Designing a helical minibinder for GrlR

A binder for this site on GrlR, a negative regulator of type III secretion from Rhodobacterales, has to cover strands and loops where hydrophobic, polar and charged groups sit side by side. Displacing water from a hydrophobic group is favorable, but a polar group that loses its water needs a new partner.

The target sequence, which may be one domain of the protein, is: MSHTSNGTYTVRFRSSLGSVGAGVIELEDLTVKGGDSAFIFSGKFQEQGDTLVGKVSVRQHSGYGMSIFGPLSSFVLELKGQLVSGRGVFSGYVSGKPNLKVTVELQRANLVAAE

The starting binder has 75 residues, with two helices joined by a loop: MTRKERKIAKAKSKRQQFKEPIETLEEVLEGLKEAKKQQGKLNPNQQRIKKLAFKAYLNSKKLFKKYKKLLKKLQ

Computed backbone of the complex, before any changes:
Amino acid sequence: MSHTSNGTYTVRFRSSLGSVGAGVIELEDLTVKGGDSAFIFSGKFQEQGDTLVGKVSVRQHSGYGMSIFGPLSSFVLELKGQLVSGRGVFSGYVSGKPNLKVTVELQRANLVAAE
Amino acid sequence: MTRKERKIAKAKSKRQQFKEPIETLEEVLEGLKEAKKQQGKLNPNQQRIKKLAFKAYLNSKKLFKKYKKLLKKLQ
């Protein structure tokens, strides 16, 4: 049985440094895979009640482009938030660098075929 | 709120729900187009992201058009 949150989502992120970004992911059984023109996203979430907590690895896969944290080319985001009815709002920070904060918005971009 | 008003409000919400991903996906696809110009061709990871983004883009446009048409019939 598919998890009801499974699907393809757009991602918008905003860093504490003022940078913004956009990406696309697939979410399957709380596993995240995706990216944008320069970076790969990979991670997993766990449920804590109505809250999702997880870590997402972000790695540069192209020399073109800049991360939302400037020159960082590889980092892990520690994220916490909620995903309800195809819309998610998460906040967090770069692991080991808690002053580098991020807000992440997910929006479902596909038909809900698995319900 | 009447039944008709509820239907219109739901359709407007759905139309907006699927419009937002279109804009984000256009940004992703434009970034990949620019990367291709700079690099000559997309690497395998970029190709996978392009395929995912384009499929999602087509799905979102289909849903947006569906609710846009529904609103025309209701109004």
């Amino acid at each position: 049985m598919s998890h009801t949150s499974n699907g393809t989502y757009t991602v918008r992120f905003r860093s504490s440094l003022g940078s913004v970004g956009a990406g696309v992911i697939e979410l399957e059984d709380l596993t995240v895979k995706g990216g944008d023109s320069a970076f790969i996203f990979s991670g997993k979430f766990q449920e804590q009640g109505d809250t999702l907590v997880g870590k997402v690895s972000v790695r540069q896969h192209s020399g073109y482009g800049m991360s939302i944290f400037g020159p960082l080319s590889s980092f892990v985001l520690e994220l916490k938030g909620q995903l309800v009815s195809g819309r998610g709002v998460f906040s967090g920070y770069v692991s080991g660098k808690p002053n580098l904060k991020v807000t992440v918005e997910l929006q479902r971009a596909n038909l809900v075929a698995a319900e | 709120m009447t039944r008709k008003e509820r239907k219109i409000a739901k359709a407007k919400s759905k139309r907006q729900q699927f419009k937002e991903p279109i804009e984000t996906l256009e940004e992703v696809l434009e970034g990949l187009k620019e990367a291709k110009k700079q690099q000559g061709k997309l690497n395998p990871n970029q190709q996978r992201i392009k395929k995912l983004a384009f499929k999602a883009y087509l799905n979102s446009k289909k849903l947006f058009k569906k609710y846009k048409k529904l609103l025309k019939k209701l109004q």

Every structure and every shift in binding described here comes from computation, and none has been checked by experiment. Each design alters the best so far, called the working design. Residues belong to the binder unless marked as the target's.

1. Problem: What do F18D in helix 1 and N43D in the loop do? Solution: Predicted binding is weaker, so both are dropped. Position 18 loses its faint touch on target R108 and N110, position 43 loses its hydrogen bond to the backbone of target H61, and E20's salt bridge to target R87 breaks. Either substitution could be responsible.

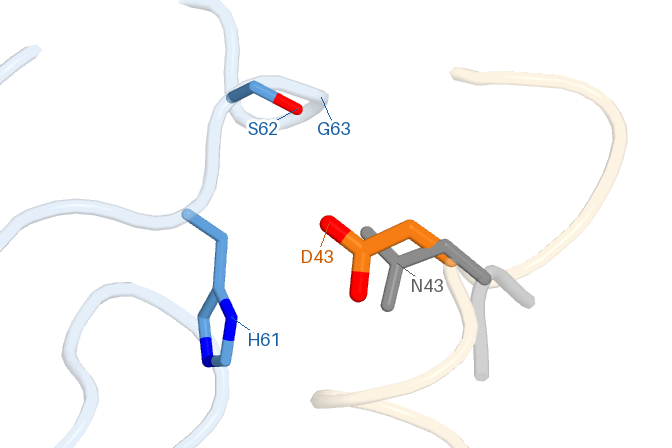
N43D beside target H61, S62 and G63, with the old side chain gray, the new one orange and target residues blue. The close-ups each come from a single predicted structure, whose polar contacts are dashed; the text goes by what most predictions agree on, which may be fewer bonds.

2. Problem: How does N43T fare with N59M in helix 2? Solution: Predicted affinity holds level, and the starting design stays. T43 only grazes target H61, while M59 rests against target N110 as the asparagine does. The loop's hydrogen bond appears dispensable.

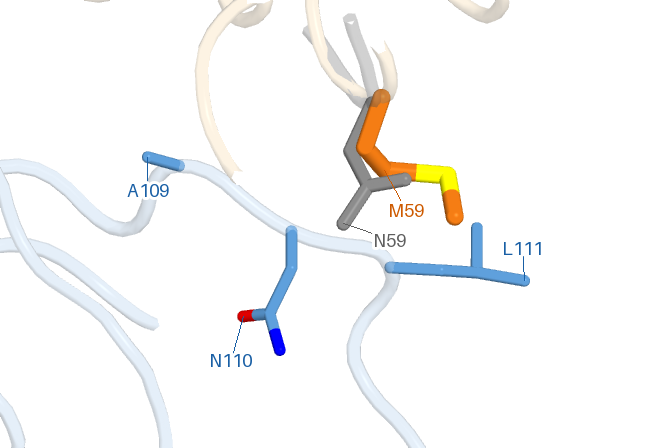
N59M with target A109, N110 and L111.

3. Problem: What follows from L32F in helix 1 and I49T in helix 2? Solution: The design is predicted to bind about as well, and is set aside. F32 extends the leucine's contact with target S37 to target D36. The smaller T49 keeps target G35 but loses target G34 and D36, so a gain and a loss may cancel.

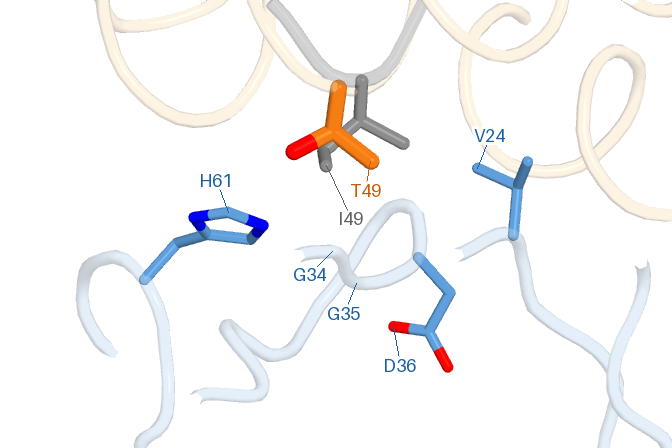
I49T near target G34, G35 and D36.

4. Problem: What happens with E20R and E27D in helix 1? Solution: Predicted binding is much the same, and neither is kept. Position 20 trades its salt bridge to target R87 for a close like charge, but gains packing against target Q107, which may compensate. The shorter D27 leaves target A22 yet still pairs with target R12.

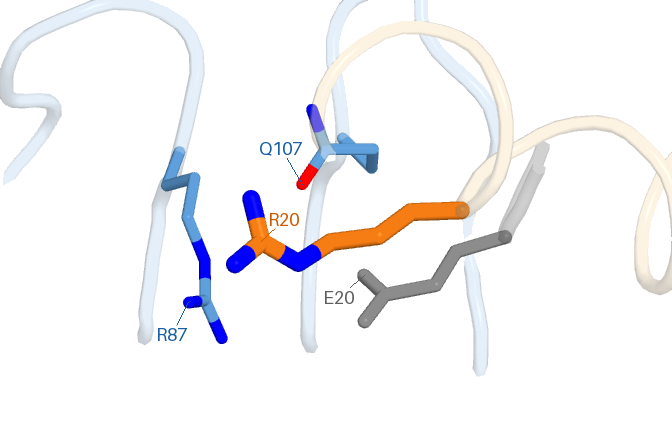
E20R with target R87 and Q107.

5. Problem: What if L32F comes with N45S in helix 2? Solution: Predicted affinity rises, and this becomes the working design. F32 again covers target D36 and S37. S45 keeps the asparagine's contact with target I40 and replaces packing against target H61 with a hydrogen bond. Elsewhere, I49 reaches target I40 and A53 meets target V24, although Q39 and N43 lose hydrogen bonds. Closer packing may explain the gain, but neither substitution can take the credit alone.

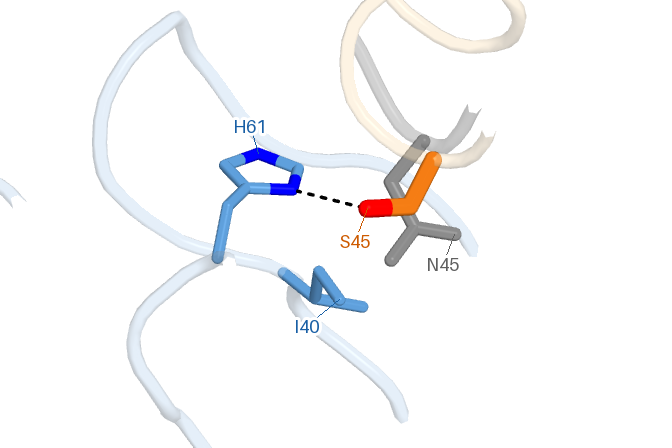
N45S beside target I40 and H61.

6. Problem: How do S45N and A53E in helix 2 behave? Solution: The design is far less likely to bind, by the model, and is discarded. No reliable binding arrangement emerges, so its contacts are unknown. In the working design, S45 meets target I40 and H61, and A53 lies against target V24. Since N45 is tolerated in earlier designs, the likelier cause is a larger, charged glutamate facing that hydrophobic valine.

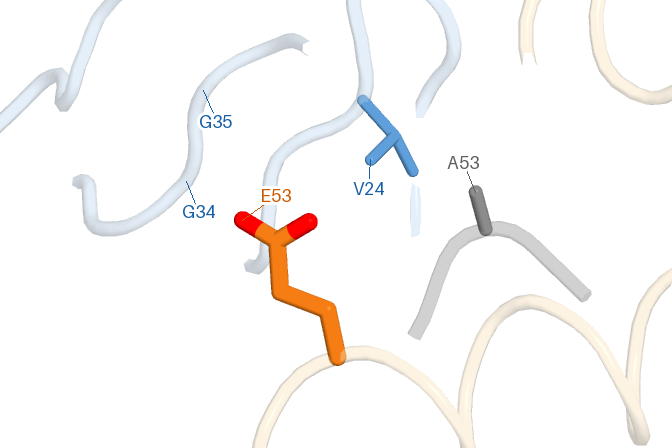
A53E laid onto the working design's pose, with target V24, G34 and G35.

7. Problem: What comes of R3K and K10Y, early in helix 1? Solution: Predicted affinity scarcely moves, leaving the working design in place. Neither residue at position 3 makes lasting contact with the target. Y10 turns the lysine's faint touch on target E115 into a hydrogen bond, without evident benefit.

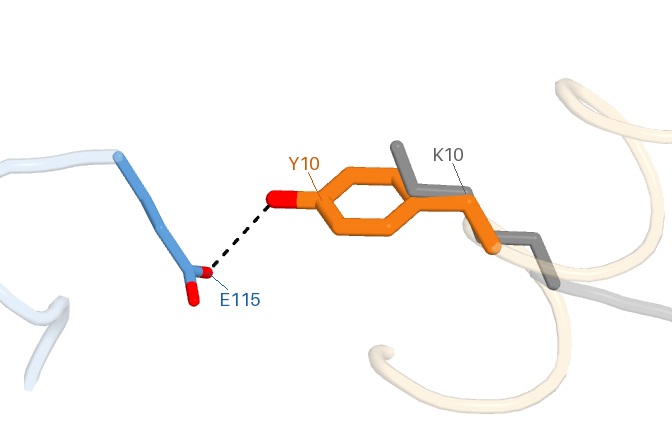
K10Y with target E115.

8. Problem: What is the effect of A53V and A56K in helix 2? Solution: The pair is predicted to bind worse and is dropped. V53 still meets target V24, and K56 presses on target T8, which the alanine only brushes. However, F18, P21 and L25 lose packing against target L111, Q107 and V24, respectively. Extra bulk on one helix may unseat the other.

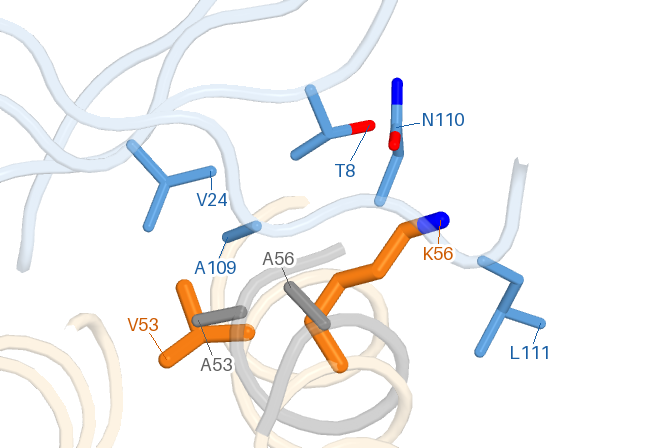
A56K and A53V near target T8, V24 and A109.

9. Problem: How does K10Y fare with P21N in helix 1? Solution: Predicted binding is stronger, and both join the working design. Proline, which cannot donate a hydrogen bond, simply rests against target Q107 and A109. N21 packs against target T10 and A109 and hydrogen bonds to target T10, Q107 and the R108 backbone. Q17 and E20 gain hydrogen bonds nearby, while S60 loses one. Y10 has no lasting contact here and brings no evident gain in design 7, so the asparagine's polar network is the likely cause.

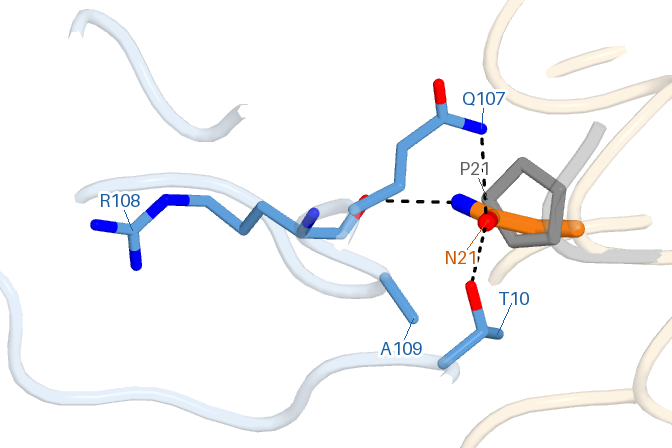
P21N among target T10, Q107, R108 and A109.

10. Problem: What do Q17S and A35E do in helix 1? Solution: Predicted binding is essentially unchanged, and neither is retained. S17 keeps the packing and backbone hydrogen bond with target Q107 but loses the bond to the backbone of target R108. E35 settles against target S37, which the alanine hardly reaches.

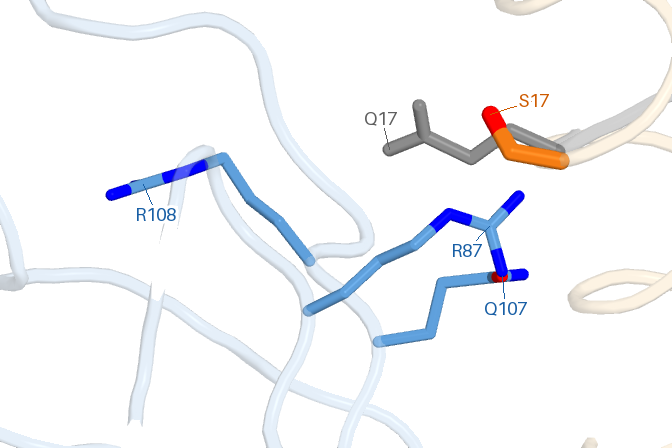
Q17S with target R87, Q107 and R108.

11. Problem: What if N43T is paired with I49L? Solution: By the model, the design is about as likely to bind, so the working design stands. T43 gives up the hydrogen bond that N43 now makes to the backbone of target S62. Leucine, as hydrophobic as isoleucine but differently branched, loses target I40 while still covering target G34 and G35.

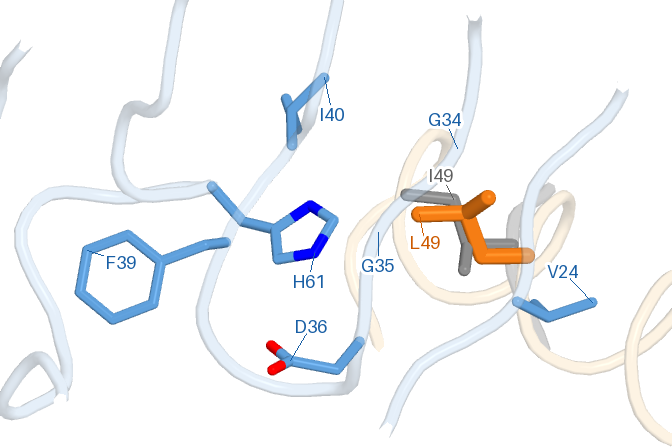
I49L near target G34, G35 and I40.

12. Problem: What happens with S45N and K55R in helix 2? Solution: Predicted affinity stays level, and the pair is set aside. N45 retains target I40 without the serine's hydrogen bond to target H61, and position 55 has no stable contact either way. That bond therefore seems unlikely to explain design 5 alone.

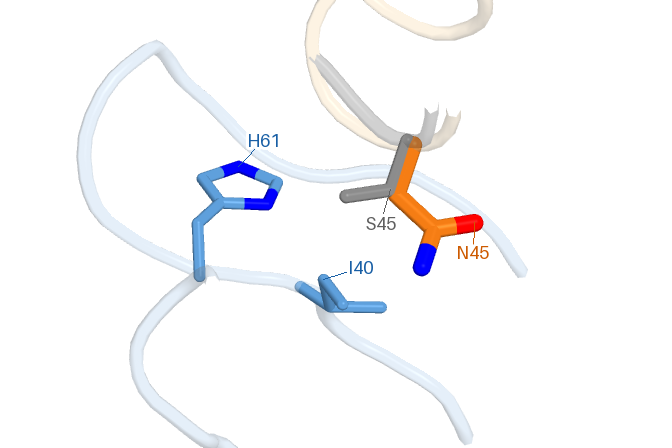
S45N beside target I40 and H61.

13. Problem: How do Q17A and L52M, one on each helix, perform? Solution: The design is predicted to bind no better or worse, and is not adopted. A17 keeps only its backbone hydrogen bond to target Q107, which needs no particular side chain. The flexible M52 preserves the leucine's contacts with target V24, I25 and E26 and adds target G34.

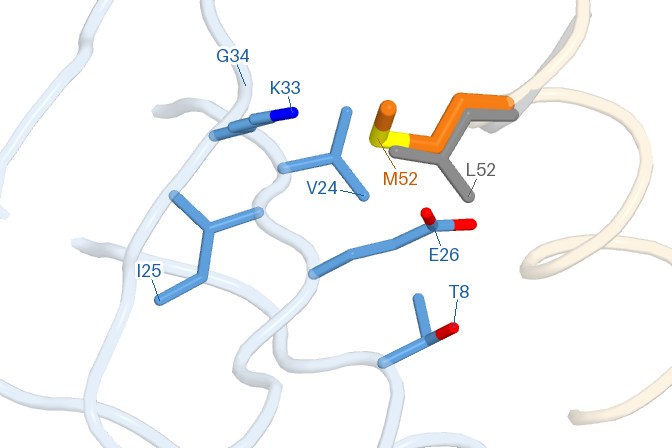
L52M with target V24, I25, E26 and G34.

14. Problem: What follows from S13A in helix 1 and N43S in the loop? Solution: Predicted binding holds steady, and neither is carried forward. Position 13 lacks lasting contact before and after. S43 merely skims target H61 and S62, again suggesting that the asparagine's hydrogen bond contributes little.

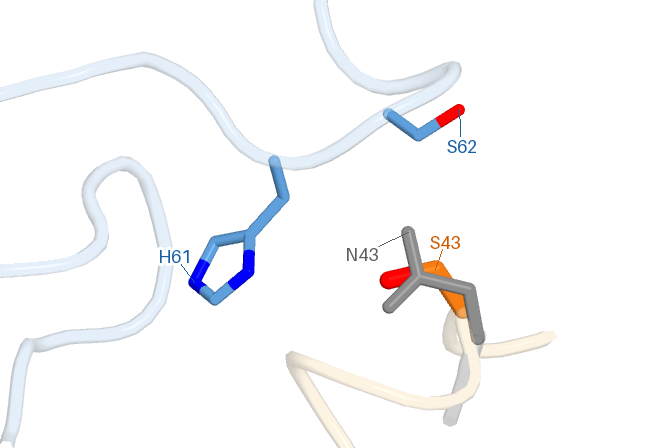
N43S beside target H61 and S62.

15. Problem: What comes of N21Q and F32W in helix 1? Solution: Predicted affinity falls sharply, and both are discarded. Q21 still hydrogen bonds to target T10 and the R108 backbone, but leaves target A109 and bonds to the backbone of target Q107. W32 covers target D36 and S37, as F32 does. Meanwhile, Q17 loses its backbone bond to target Q107, F18 its packing against target A109, and E20 its salt bridge. The longer amide may displace this stretch of helix, though the larger ring could also contribute.

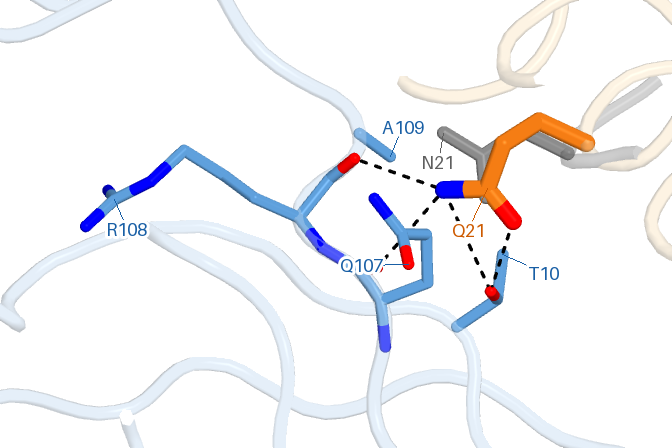
N21Q among target T10, Q107, R108 and A109.

16. Problem: What is the effect of E27D with L52H? Solution: There is little change in predicted affinity, so the working design stays. D27 maintains the salt bridge to target R12. H52 exchanges the leucine's packing for contact with target T8 and a hydrogen bond to target E26, which may also offset packing lost by S45 and A53.

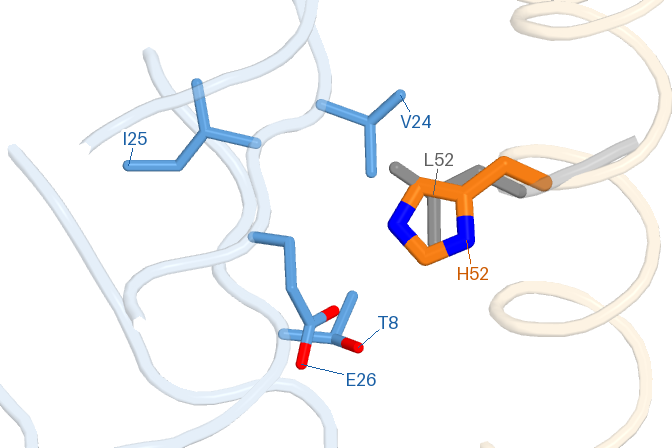
L52H with target T8, V24, I25 and E26.

17. Problem: How does S45N fare with L63M, farther along helix 2? Solution: The design is predicted to bind similarly, and is not kept. N45 again holds target I40 without bonding to target H61. M63 takes over the leucine's contact with target L111, one hydrophobic side chain standing in for another.

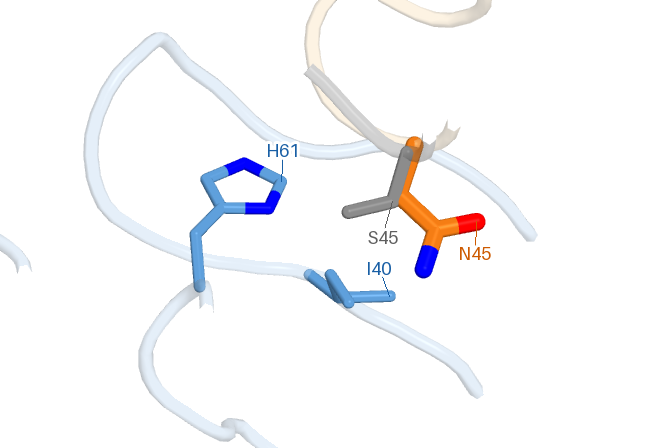
S45N with target I40 and H61.

18. Problem: What do N21E and T24W do in helix 1? Solution: Predicted binding is much weaker, and both are dropped. E21 hydrogen bonds to target T10 and Q107 but no longer to the target's R108 backbone, perhaps because a carboxylate cannot donate as an amide can. W24 still touches target R12 but loses the threonine's hydrogen bond to it and the contact with target T10. Q17, F18 and E20 also lose contacts. The effects of charge and bulk cannot be separated here.

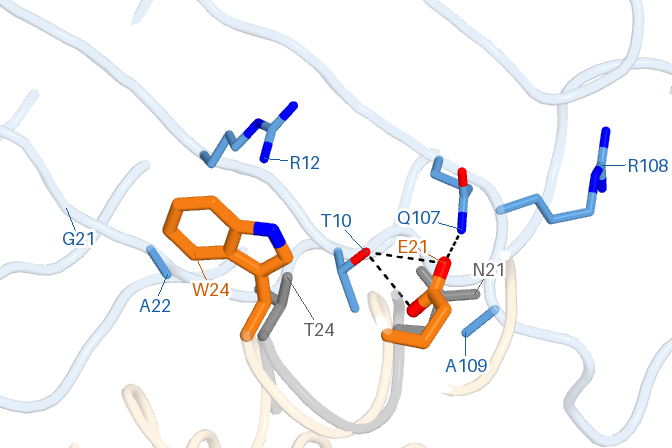
N21E and T24W near target T10, R12, Q107 and R108.

Design 9 is the best overall. It carries K10Y, P21N, L32F and N45S, has a confidently modelled interface, and is predicted to bind far better than the start.

Its sequence is: MTRKERKIAYAKSKRQQFKENIETLEEVLEGFKEAKKQQGKLNPSQQRIKKLAFKAYLNSKKLFKKYKKLLKKLQ

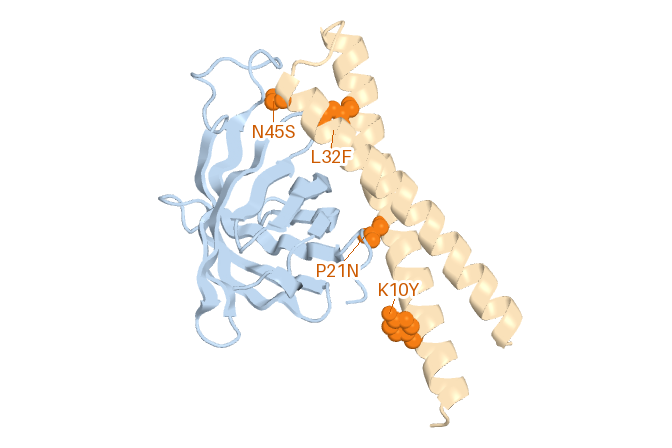
The whole final complex, with the target pale blue, the binder pale orange and side chains that differ from the start as orange spheres.

On helix 1, the predictions favor compact polar residues facing the target's strands. Asparagine at 21 links target T10, Q107 and the R108 backbone, while threonine at 24 meets target T10 and R12. Either acidic residue at 27 pairs with target R12. Hydrophobic contact comes from L25 against target T10 and V24, V28 over target A22 and G23, and phenylalanine at 32 across target D36 and S37.

On helix 2, they favor alanine at 53 against target V24, with isoleucine or leucine at 49 over target G34 and G35, and leucine or methionine at 63 against target L111. Position 45 accepts serine or asparagine, and 52 accepts leucine, methionine or histidine. Positions 17 and 43 are also forgiving.

The changes to avoid, each seen only as part of a pair, are added bulk or charge at 21, 24, 53 and 56, tryptophan at 32 alongside glutamine at 21, and aspartates at 18 and 43 together. By these predictions, the target prefers side chains that make their own contacts while leaving their neighbors' contacts intact.